# Antibody interface with a TfoX/Sxy family protein

The target is a TfoX/Sxy family protein from Gammaproteobacteria.

Target sequence: MKLRDMKGLGPKTEQQLMAIGIQSPEDLKRIGAVPVFLQLQRTRGTAVSLNFLYALVGAIENKSWQEIAKTEKSRLIQELEGYKEFANHNQDGDSHFTW

Starting antibody Fv, numbered sequentially along each chain: VH: QVQLVQSGAEVKKPGSSVKVSCKASGGTSNFYLIIWVRQAPGQGLEWMGRILVFYDTTNYAQKFQGRVTITADKSTTTAYMELSSLRSEDTAVYYCARAEPLSPTEIRLDWGQGTLVTVSS VL: DIQMTQSPSTLSASVGDRVTITCRASQSVSSYLAWYQQKPGKAPKLLIYKASTLYSGVPSRFSGSGSGTEFTLTISSLQPDDFATYYCQQTYRSPPTFGQGTKLEIK

The two are predicted to dock like this:
Amino acid sequence: MKLRDMKGLGPKTEQQLMAIGIQSPEDLKRIGAVPVFLQLQRTRGTAVSLNFLYALVGAIENKSWQEIAKTEKSRLIQELEGYKEFANHNQDGDSHFTW
Amino acid sequence: QVQLVQSGAEVKKPGSSVKVSCKASGGTSNFYLIIWVRQAPGQGLEWMGRILVFYDTTNYAQKFQGRVTITADKSTTTAYMELSSLRSEDTAVYYCARAEPLSPTEIRLDWGQGTLVTVSS
Amino acid sequence: DIQMTQSPSTLSASVGDRVTITCRASQSVSSYLAWYQQKPGKAPKLLIYKASTLYSGVPSRFSGSGSGTEFTLTISSLQPDDFATYYCQQTYRSPPTFGQGTKLEIK
């Protein structure tokens, strides 16, 4: 099974995921949608919409991105902010809560 | 629950290098730090450096800058710490630890079992 | 680098005692201070972080307090399992430095 065969994903998305080292559906599931979305957003800047995050979650859960946006948005936004703040605290060593 | 398994003990000569591995299992994300801390016999804990695995961002204590290299292989979930130009003072147990965010201000912290590196002539 | 100094270096106590260990930072670390327990031959275990937040699975007899430059770890009623070496660590600024340790011994 290829990334492009997952629900809501296609060849263009597969190419984008492979460019950042996500080679298979197993990789996407192991790493998780939020970290993968952050890597895409970092690489491509603000051109990557939240709908794409919902699509990645939907691909993992075999649900439409619209269903994910309706039922999981708040949780995903909180998770996204948690990862961003953790990275911010630990990239350059001049922030607080650093390990 | 994440488990960290480190490579086995090593005996090294002064002037050589050592590379210690730290393999994680049970994790679901690559968004974490791997931290390296050492402890000389009978001494306290000393922070050496870390890697934020997802971004490949490293920070090293100034004491080790130029001698330590921390890397990670995401495909095998294994981190490495290489220390070069070894001296007898580098004899220590080397620990890896994994810090994973649960929120902006909460973490989960798991430790490896430690790797004894002995530097003797 | 921020220097962390623990006192006392060694503490002798009996089961049931209330024990206090202190940690002083060379400059303010706000509330970003962690406490660890370590037994011989074992990795450290996180007890407390953010000065007073009890880590998951740590017994409630452990508590932490302080801010700025002065911090304390308190064990309210010492148990046999608590004889170990304790370290503080500032988590305020890189490098996140450790104190030199406090060995808690049976009296």

Nothing here comes from the lab: every structure and every effect is a computational prediction.

## Heavy CDR-H1 and its neighbours

The first candidate pairs heavy Phe31→Thr with heavy Tyr55→Ile, and the modelled interface deteriorates. In the parent sequence, Phe31 lies against target Pro35, Tyr83, Phe86 and Ala87, while Tyr55 meets target Arg42 and Ala87. Removing both rings may cost too much contact surface, but the mutant has no reliable pose to show which loss matters.

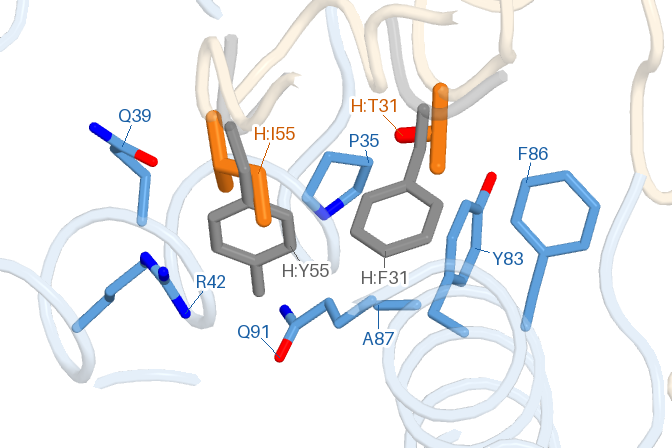
Heavy Phe31→Thr and Tyr55→Ile near target Pro35, Arg42, Tyr83 and Phe86, with old side chains gray, new ones orange and target residues blue. Each close-up shows one of several predicted models, with close polar atoms joined by dashes; the text goes by what most predictions agree on, which may be fewer bonds.

Heavy Phe31→Gly with heavy Glu106→Asp leaves predicted affinity about the same. Neither new residue holds a steady contact, though Glu106 only grazed target Phe97 before. Heavy Tyr32 now meets target Tyr83, and heavy Lys74 and Thr77 reach target Arg30, possibly compensating for the missing ring.

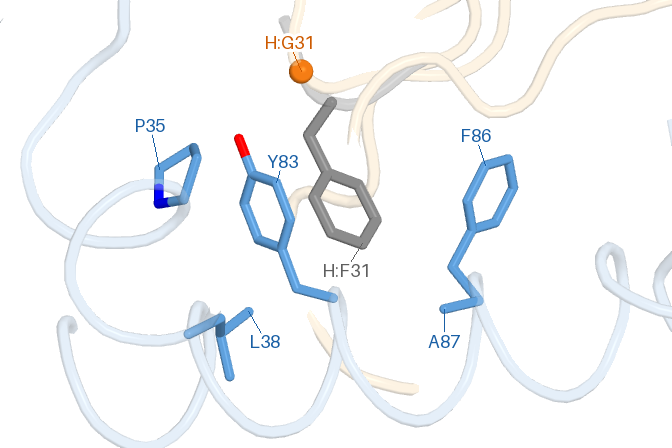
Heavy Phe31→Gly beside target Pro35, Tyr83, Phe86 and Ala87.

With heavy Ile34→Ser, the modelled interaction hardly changes. Neither side chain makes a lasting target contact, so the starting design remains the parent sequence.

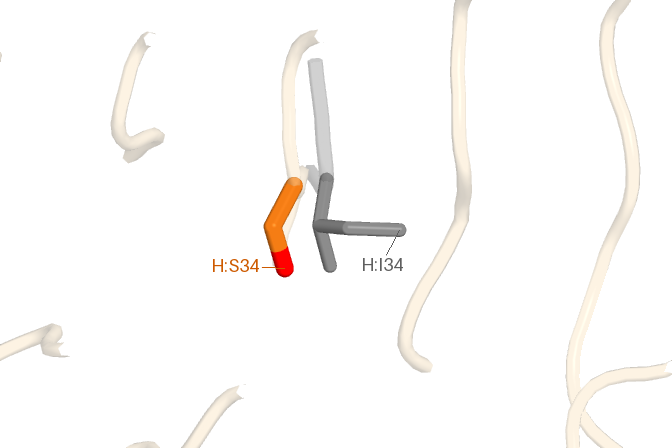
Heavy Ile34→Ser, with no target residue close enough to draw.

## CDR-H3, CDR-L3 and the target's aromatic residues

Heavy Pro101→Leu is predicted to bind more tightly. Leucine keeps proline's contacts with target Tyr83 and Phe86 and adds Phe97, so a longer nonpolar side chain seems to suit this aromatic cluster. Nearby, heavy Pro104 shifts from target Gly82 to Gln78, heavy Ile107 leaves target Phe97, and heavy Leu33 leaves target Trp99. Leu101 joins the parent sequence.

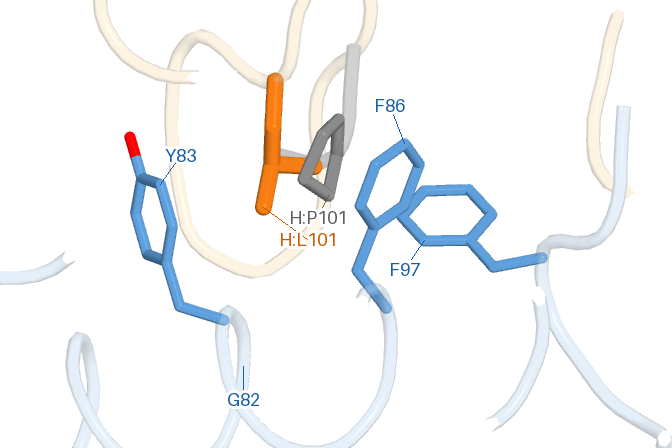
Heavy Pro101→Leu among target Tyr83, Phe86 and Phe97.

Combining heavy Leu33→Pro with light Thr91→His is expected to reduce affinity. Leu33 sat against target Phe86 and Asn90, while Thr91 touched target Trp99 and made backbone hydrogen bonds with Phe97 and Thr98. Proline could distort its strand, or histidine could crowd the target's tail, but the pose is too uncertain to say.

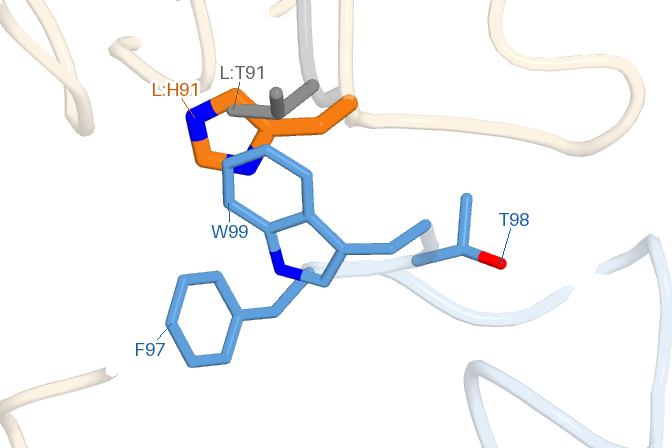
Light Thr91→His beside target Phe97, Thr98 and Trp99.

Light Thr91→Ile has no clear effect on the modelled interface. Isoleucine, β-branched like threonine, retains the contact with target Trp99 and the backbone bond to Thr98, and trades the bond to Phe97 for packing against it. The hydroxyl appears dispensable, but the mutation is not kept.

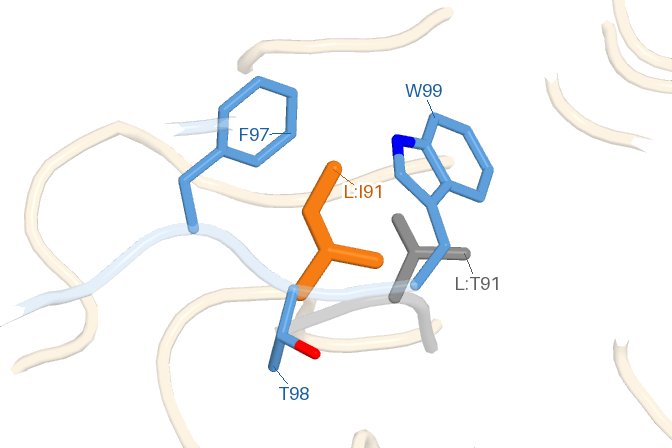
Light Thr91→Ile against target Phe97, Thr98 and Trp99.

## CDR-H2, CDR-H1 and the target's helices

Under heavy Asn30→Ser plus heavy Leu52→Asp, the modelled interaction gets weaker. Serine loses asparagine's contact with target Ile31, and aspartate only skims target Ala87, where leucine rested. Heavy Phe31, Phe54 and Tyr55 also lose contacts. A carboxylate is plausibly a poor partner for alanine's methyl group, though either mutation could be responsible.

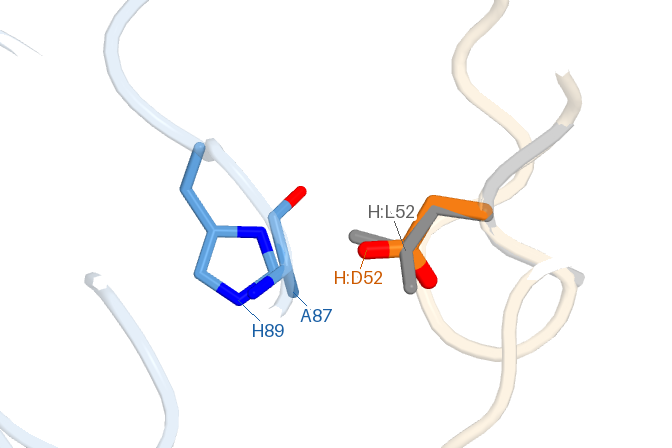
Heavy Leu52→Asp near target Ala87 and His89, with the old binder overlaid on the new pose.

The modelled interface improves with heavy Tyr55→Phe. The ring stays against target Gln39 and Arg42 and now also reaches Leu38. Without a hydroxyl to accommodate, it probably settles more easily beside that nonpolar side chain. Elsewhere, light Tyr32 gains a hydrogen bond to target Glu85, and light Lys50 leaves target Phe97. Phe55 is carried forward.

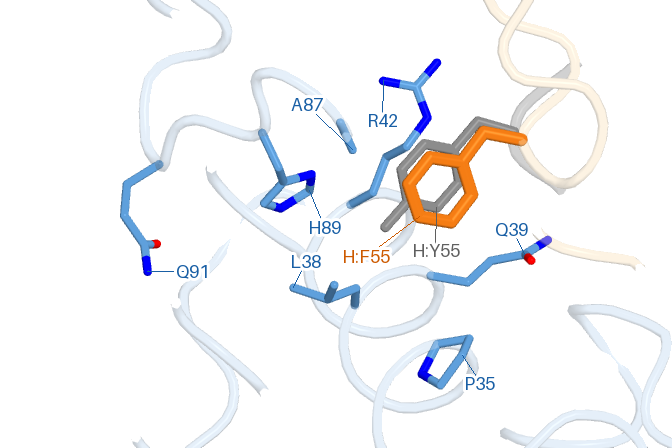
Heavy Tyr55→Phe beside target Leu38, Gln39 and Arg42.

Heavy Leu33→His is predicted to bind about as tightly as the parent sequence. Histidine preserves the packing on target Phe86 and adds a hydrogen bond to its backbone, while light Tyr92 loses a backbone bond to target Phe97. These changes may cancel, and leucine stays.

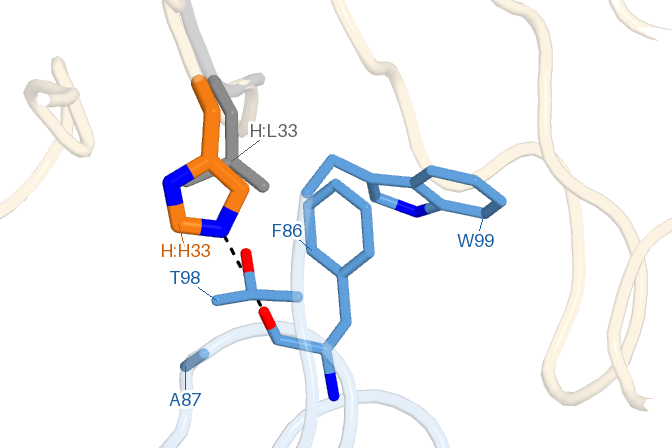
Heavy Leu33→His near target Phe86, Ala87 and Trp99.

Heavy Leu52→Phe is expected to reduce affinity sharply. The ring extends leucine's contact with target Ala87 to Phe86 and Asn90, while light Tyr92 loses its backbone bond to target Phe97. The added contacts alone do not explain the drop; the ring may simply be too bulky here.

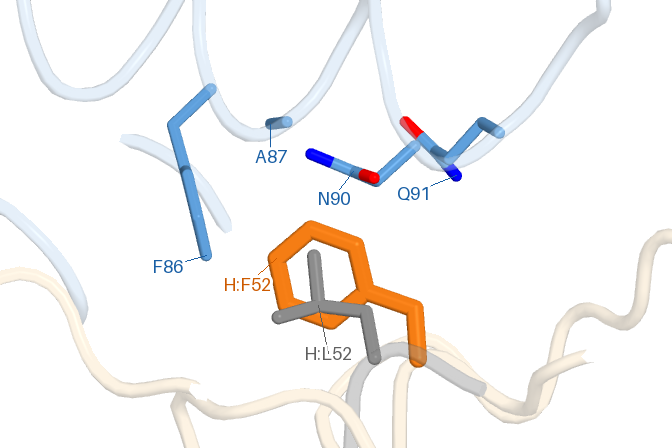
Heavy Leu52→Phe against target Phe86, Ala87 and Asn90.

The candidate with heavy Asn30→Glu and heavy Thr105→Ser is predicted to bind more tightly. Asparagine only brushed target Arg30 and Ile31, whereas the longer, negatively charged glutamate forms a salt bridge with Arg30 and packs against Ile31. Light Lys50 also regains target Phe97. Heavy position 105 has no steady contact before or after, which makes the salt bridge the likelier cause, although neither mutation is tested alone. Both enter the parent sequence.

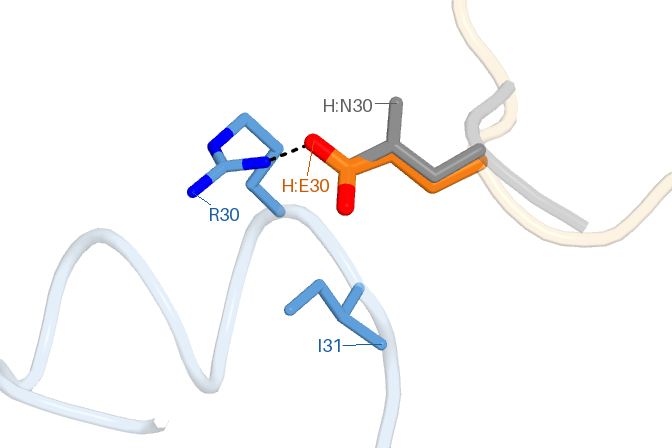
Heavy Asn30→Glu beside target Arg30 and Ile31.

On this new parent sequence, heavy Leu33→His leaves the modelled interaction essentially level. Histidine again touches target Phe86 and bonds to its backbone, but gives up the contact leucine now has with target Trp99. The polar gain seems only to replace lost packing, and it is not adopted.

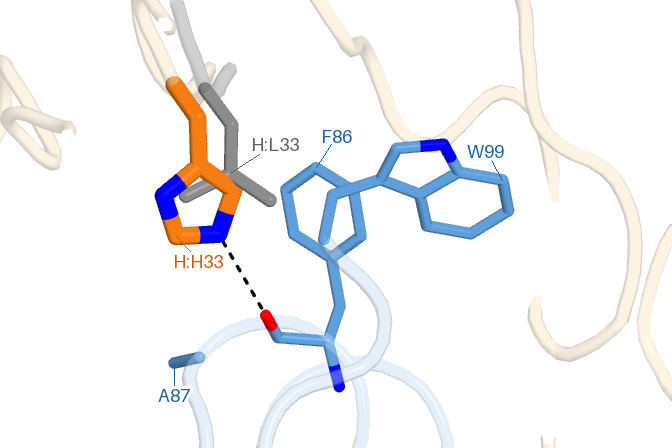
Heavy Leu33→His near target Phe86, Ala87 and Trp99.

The reversion heavy Phe55→Tyr makes the modelled interaction much weaker. Tyrosine still meets target Leu38, Gln39 and Arg42, and adds a contact with His89 and a hydrogen bond to the Pro35 backbone. However, phenylalanine's backbone hydrogen bond with target Arg42 disappears. Fitting the hydroxyl may shift the residue unfavorably, even when it finds a partner.

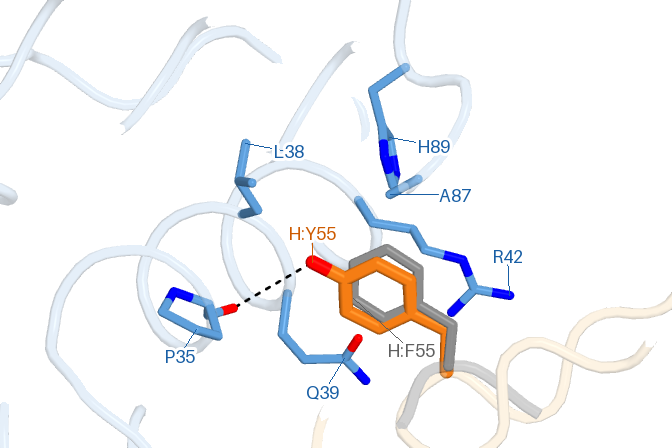
Heavy Phe55→Tyr among target Pro35, Leu38, Gln39, Arg42 and His89.

When heavy Leu52→Phe and heavy Phe55→Tyr come together, the modelled interface deteriorates markedly. Phe52 adds target Phe86 to the Ala87 contact, while Tyr55 keeps target Gln39 and Arg42 but loses Leu38 and the backbone bond. Each mutation is unfavorable alone, and neither rescues the other.

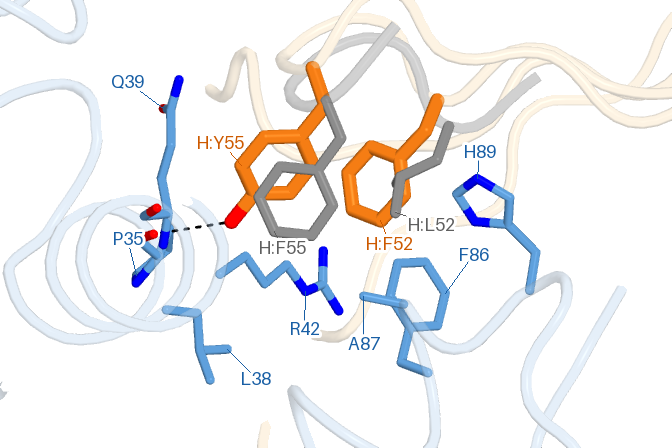
Heavy Leu52→Phe and Phe55→Tyr near target Leu38, Gln39, Arg42, Phe86 and Ala87.

Heavy Leu52→Phe by itself, on the same parent sequence, is predicted to bind more weakly. The ring again covers target Phe86 as well as Ala87, this time with no contacts lost elsewhere. The contacts give no clear cause, but a repeated penalty is consistent with limited room.

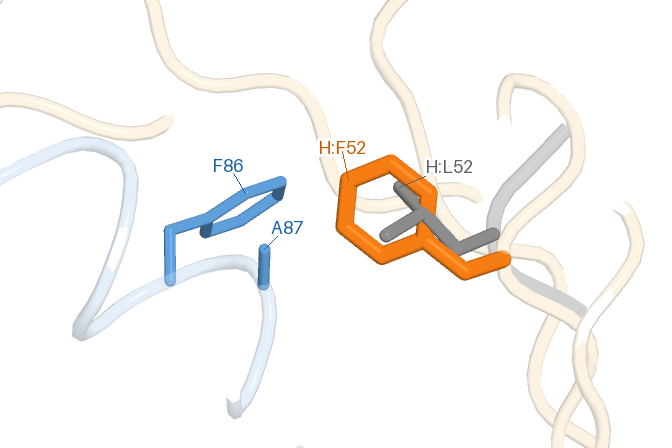
Heavy Leu52→Phe against target Phe86 and Ala87.

## CDR-H3 and CDR-H2 around target Phe86

Heavy Ile107→Asp is expected to reduce affinity greatly. Isoleucine lies against target Phe86 and Trp99, whereas aspartate holds no steady contact, probably because a charge that needs water suits those rings poorly. Heavy Ala99 and Leu109 pick up target Trp99, but heavy Pro104 leaves target Glu79 and light Lys50 loses its salt bridge to target Glu85.

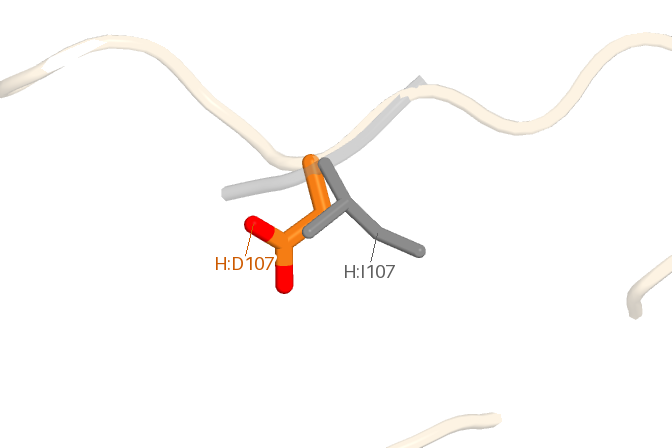
Heavy Ile107→Asp, with the old binder overlaid on the new pose and no target residue close enough to draw.

With heavy Phe55→Tyr and heavy Ala99→Val, the modelled interaction gets far weaker. Valine adds target Trp99 to alanine's contact with Phe86, while heavy Ile107 loses that Phe86 contact. Tyr55 bonds to the target Pro35 backbone but loses Leu38 and the backbone bond with Arg42. Tyrosine alone already brings a large penalty, so valine's own effect is unresolved.

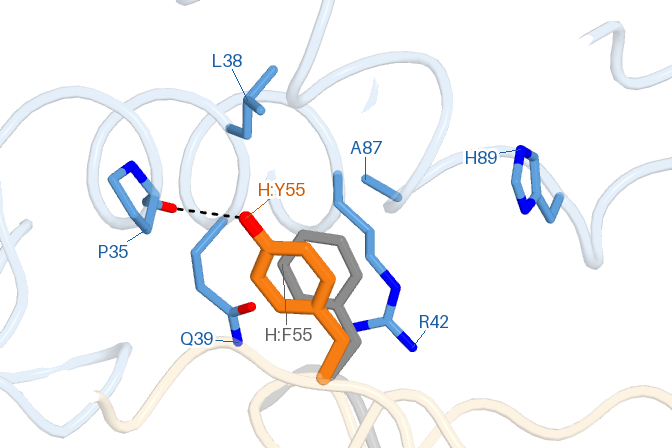
Heavy Phe55→Tyr near target Pro35, Leu38, Gln39, Arg42 and Ala87.

## What the target wants from a binder

The best design carries heavy Asn30→Glu, Tyr55→Phe, Pro101→Leu and Thr105→Ser, with the light chain unchanged. It is predicted to bind far more tightly than the starting design, though its modelled interface is only moderately certain.

Final sequence: VH: QVQLVQSGAEVKKPGSSVKVSCKASGGTSEFYLIIWVRQAPGQGLEWMGRILVFFDTTNYAQKFQGRVTITADKSTTTAYMELSSLRSEDTAVYYCARAELLSPSEIRLDWGQGTLVTVSS VL: DIQMTQSPSTLSASVGDRVTITCRASQSVSSYLAWYQQKPGKAPKLLIYKASTLYSGVPSRFSGSGSGTEFTLTISSLQPDDFATYYCQQTYRSPPTFGQGTKLEIK

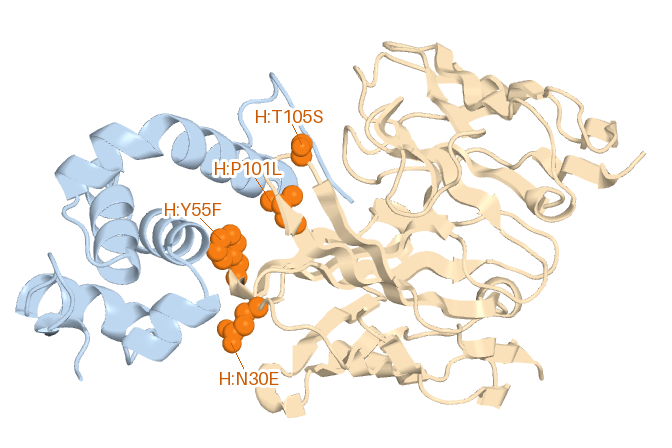
The final complex, with the target pale blue, the binder pale orange and side chains that differ from the start as orange spheres.

The predictions favor nonpolar cover for the target's aromatic residues: leucine at heavy 101 against target Tyr83 and Phe86, and isoleucine at heavy 107 against target Phe86 and Trp99. That terminal tryptophan is also surrounded by heavy Ile35 and Trp47 and light Ala34, Leu46, Tyr49 and Pro96, none of which is varied here.

Along the helices, the predictions favor phenylalanine at heavy 55 against target Leu38, Gln39 and Arg42, and leucine at heavy 52 over target Ala87. Glutamate at heavy 30 probably helps by pairing with target Arg30. Light Tyr32 and Lys50, also untested, supply polar partners for target Glu85.

The models tolerate histidine at heavy 33, serine at heavy 34, isoleucine at light 91 and, alongside heavy Asp106, even glycine at heavy 31. They argue against tyrosine at heavy 55, phenylalanine at heavy 52 and aspartate at heavy 107, and less conclusively against aspartate at heavy 52. An extra contact or hydrogen bond does not by itself raise predicted affinity on this target.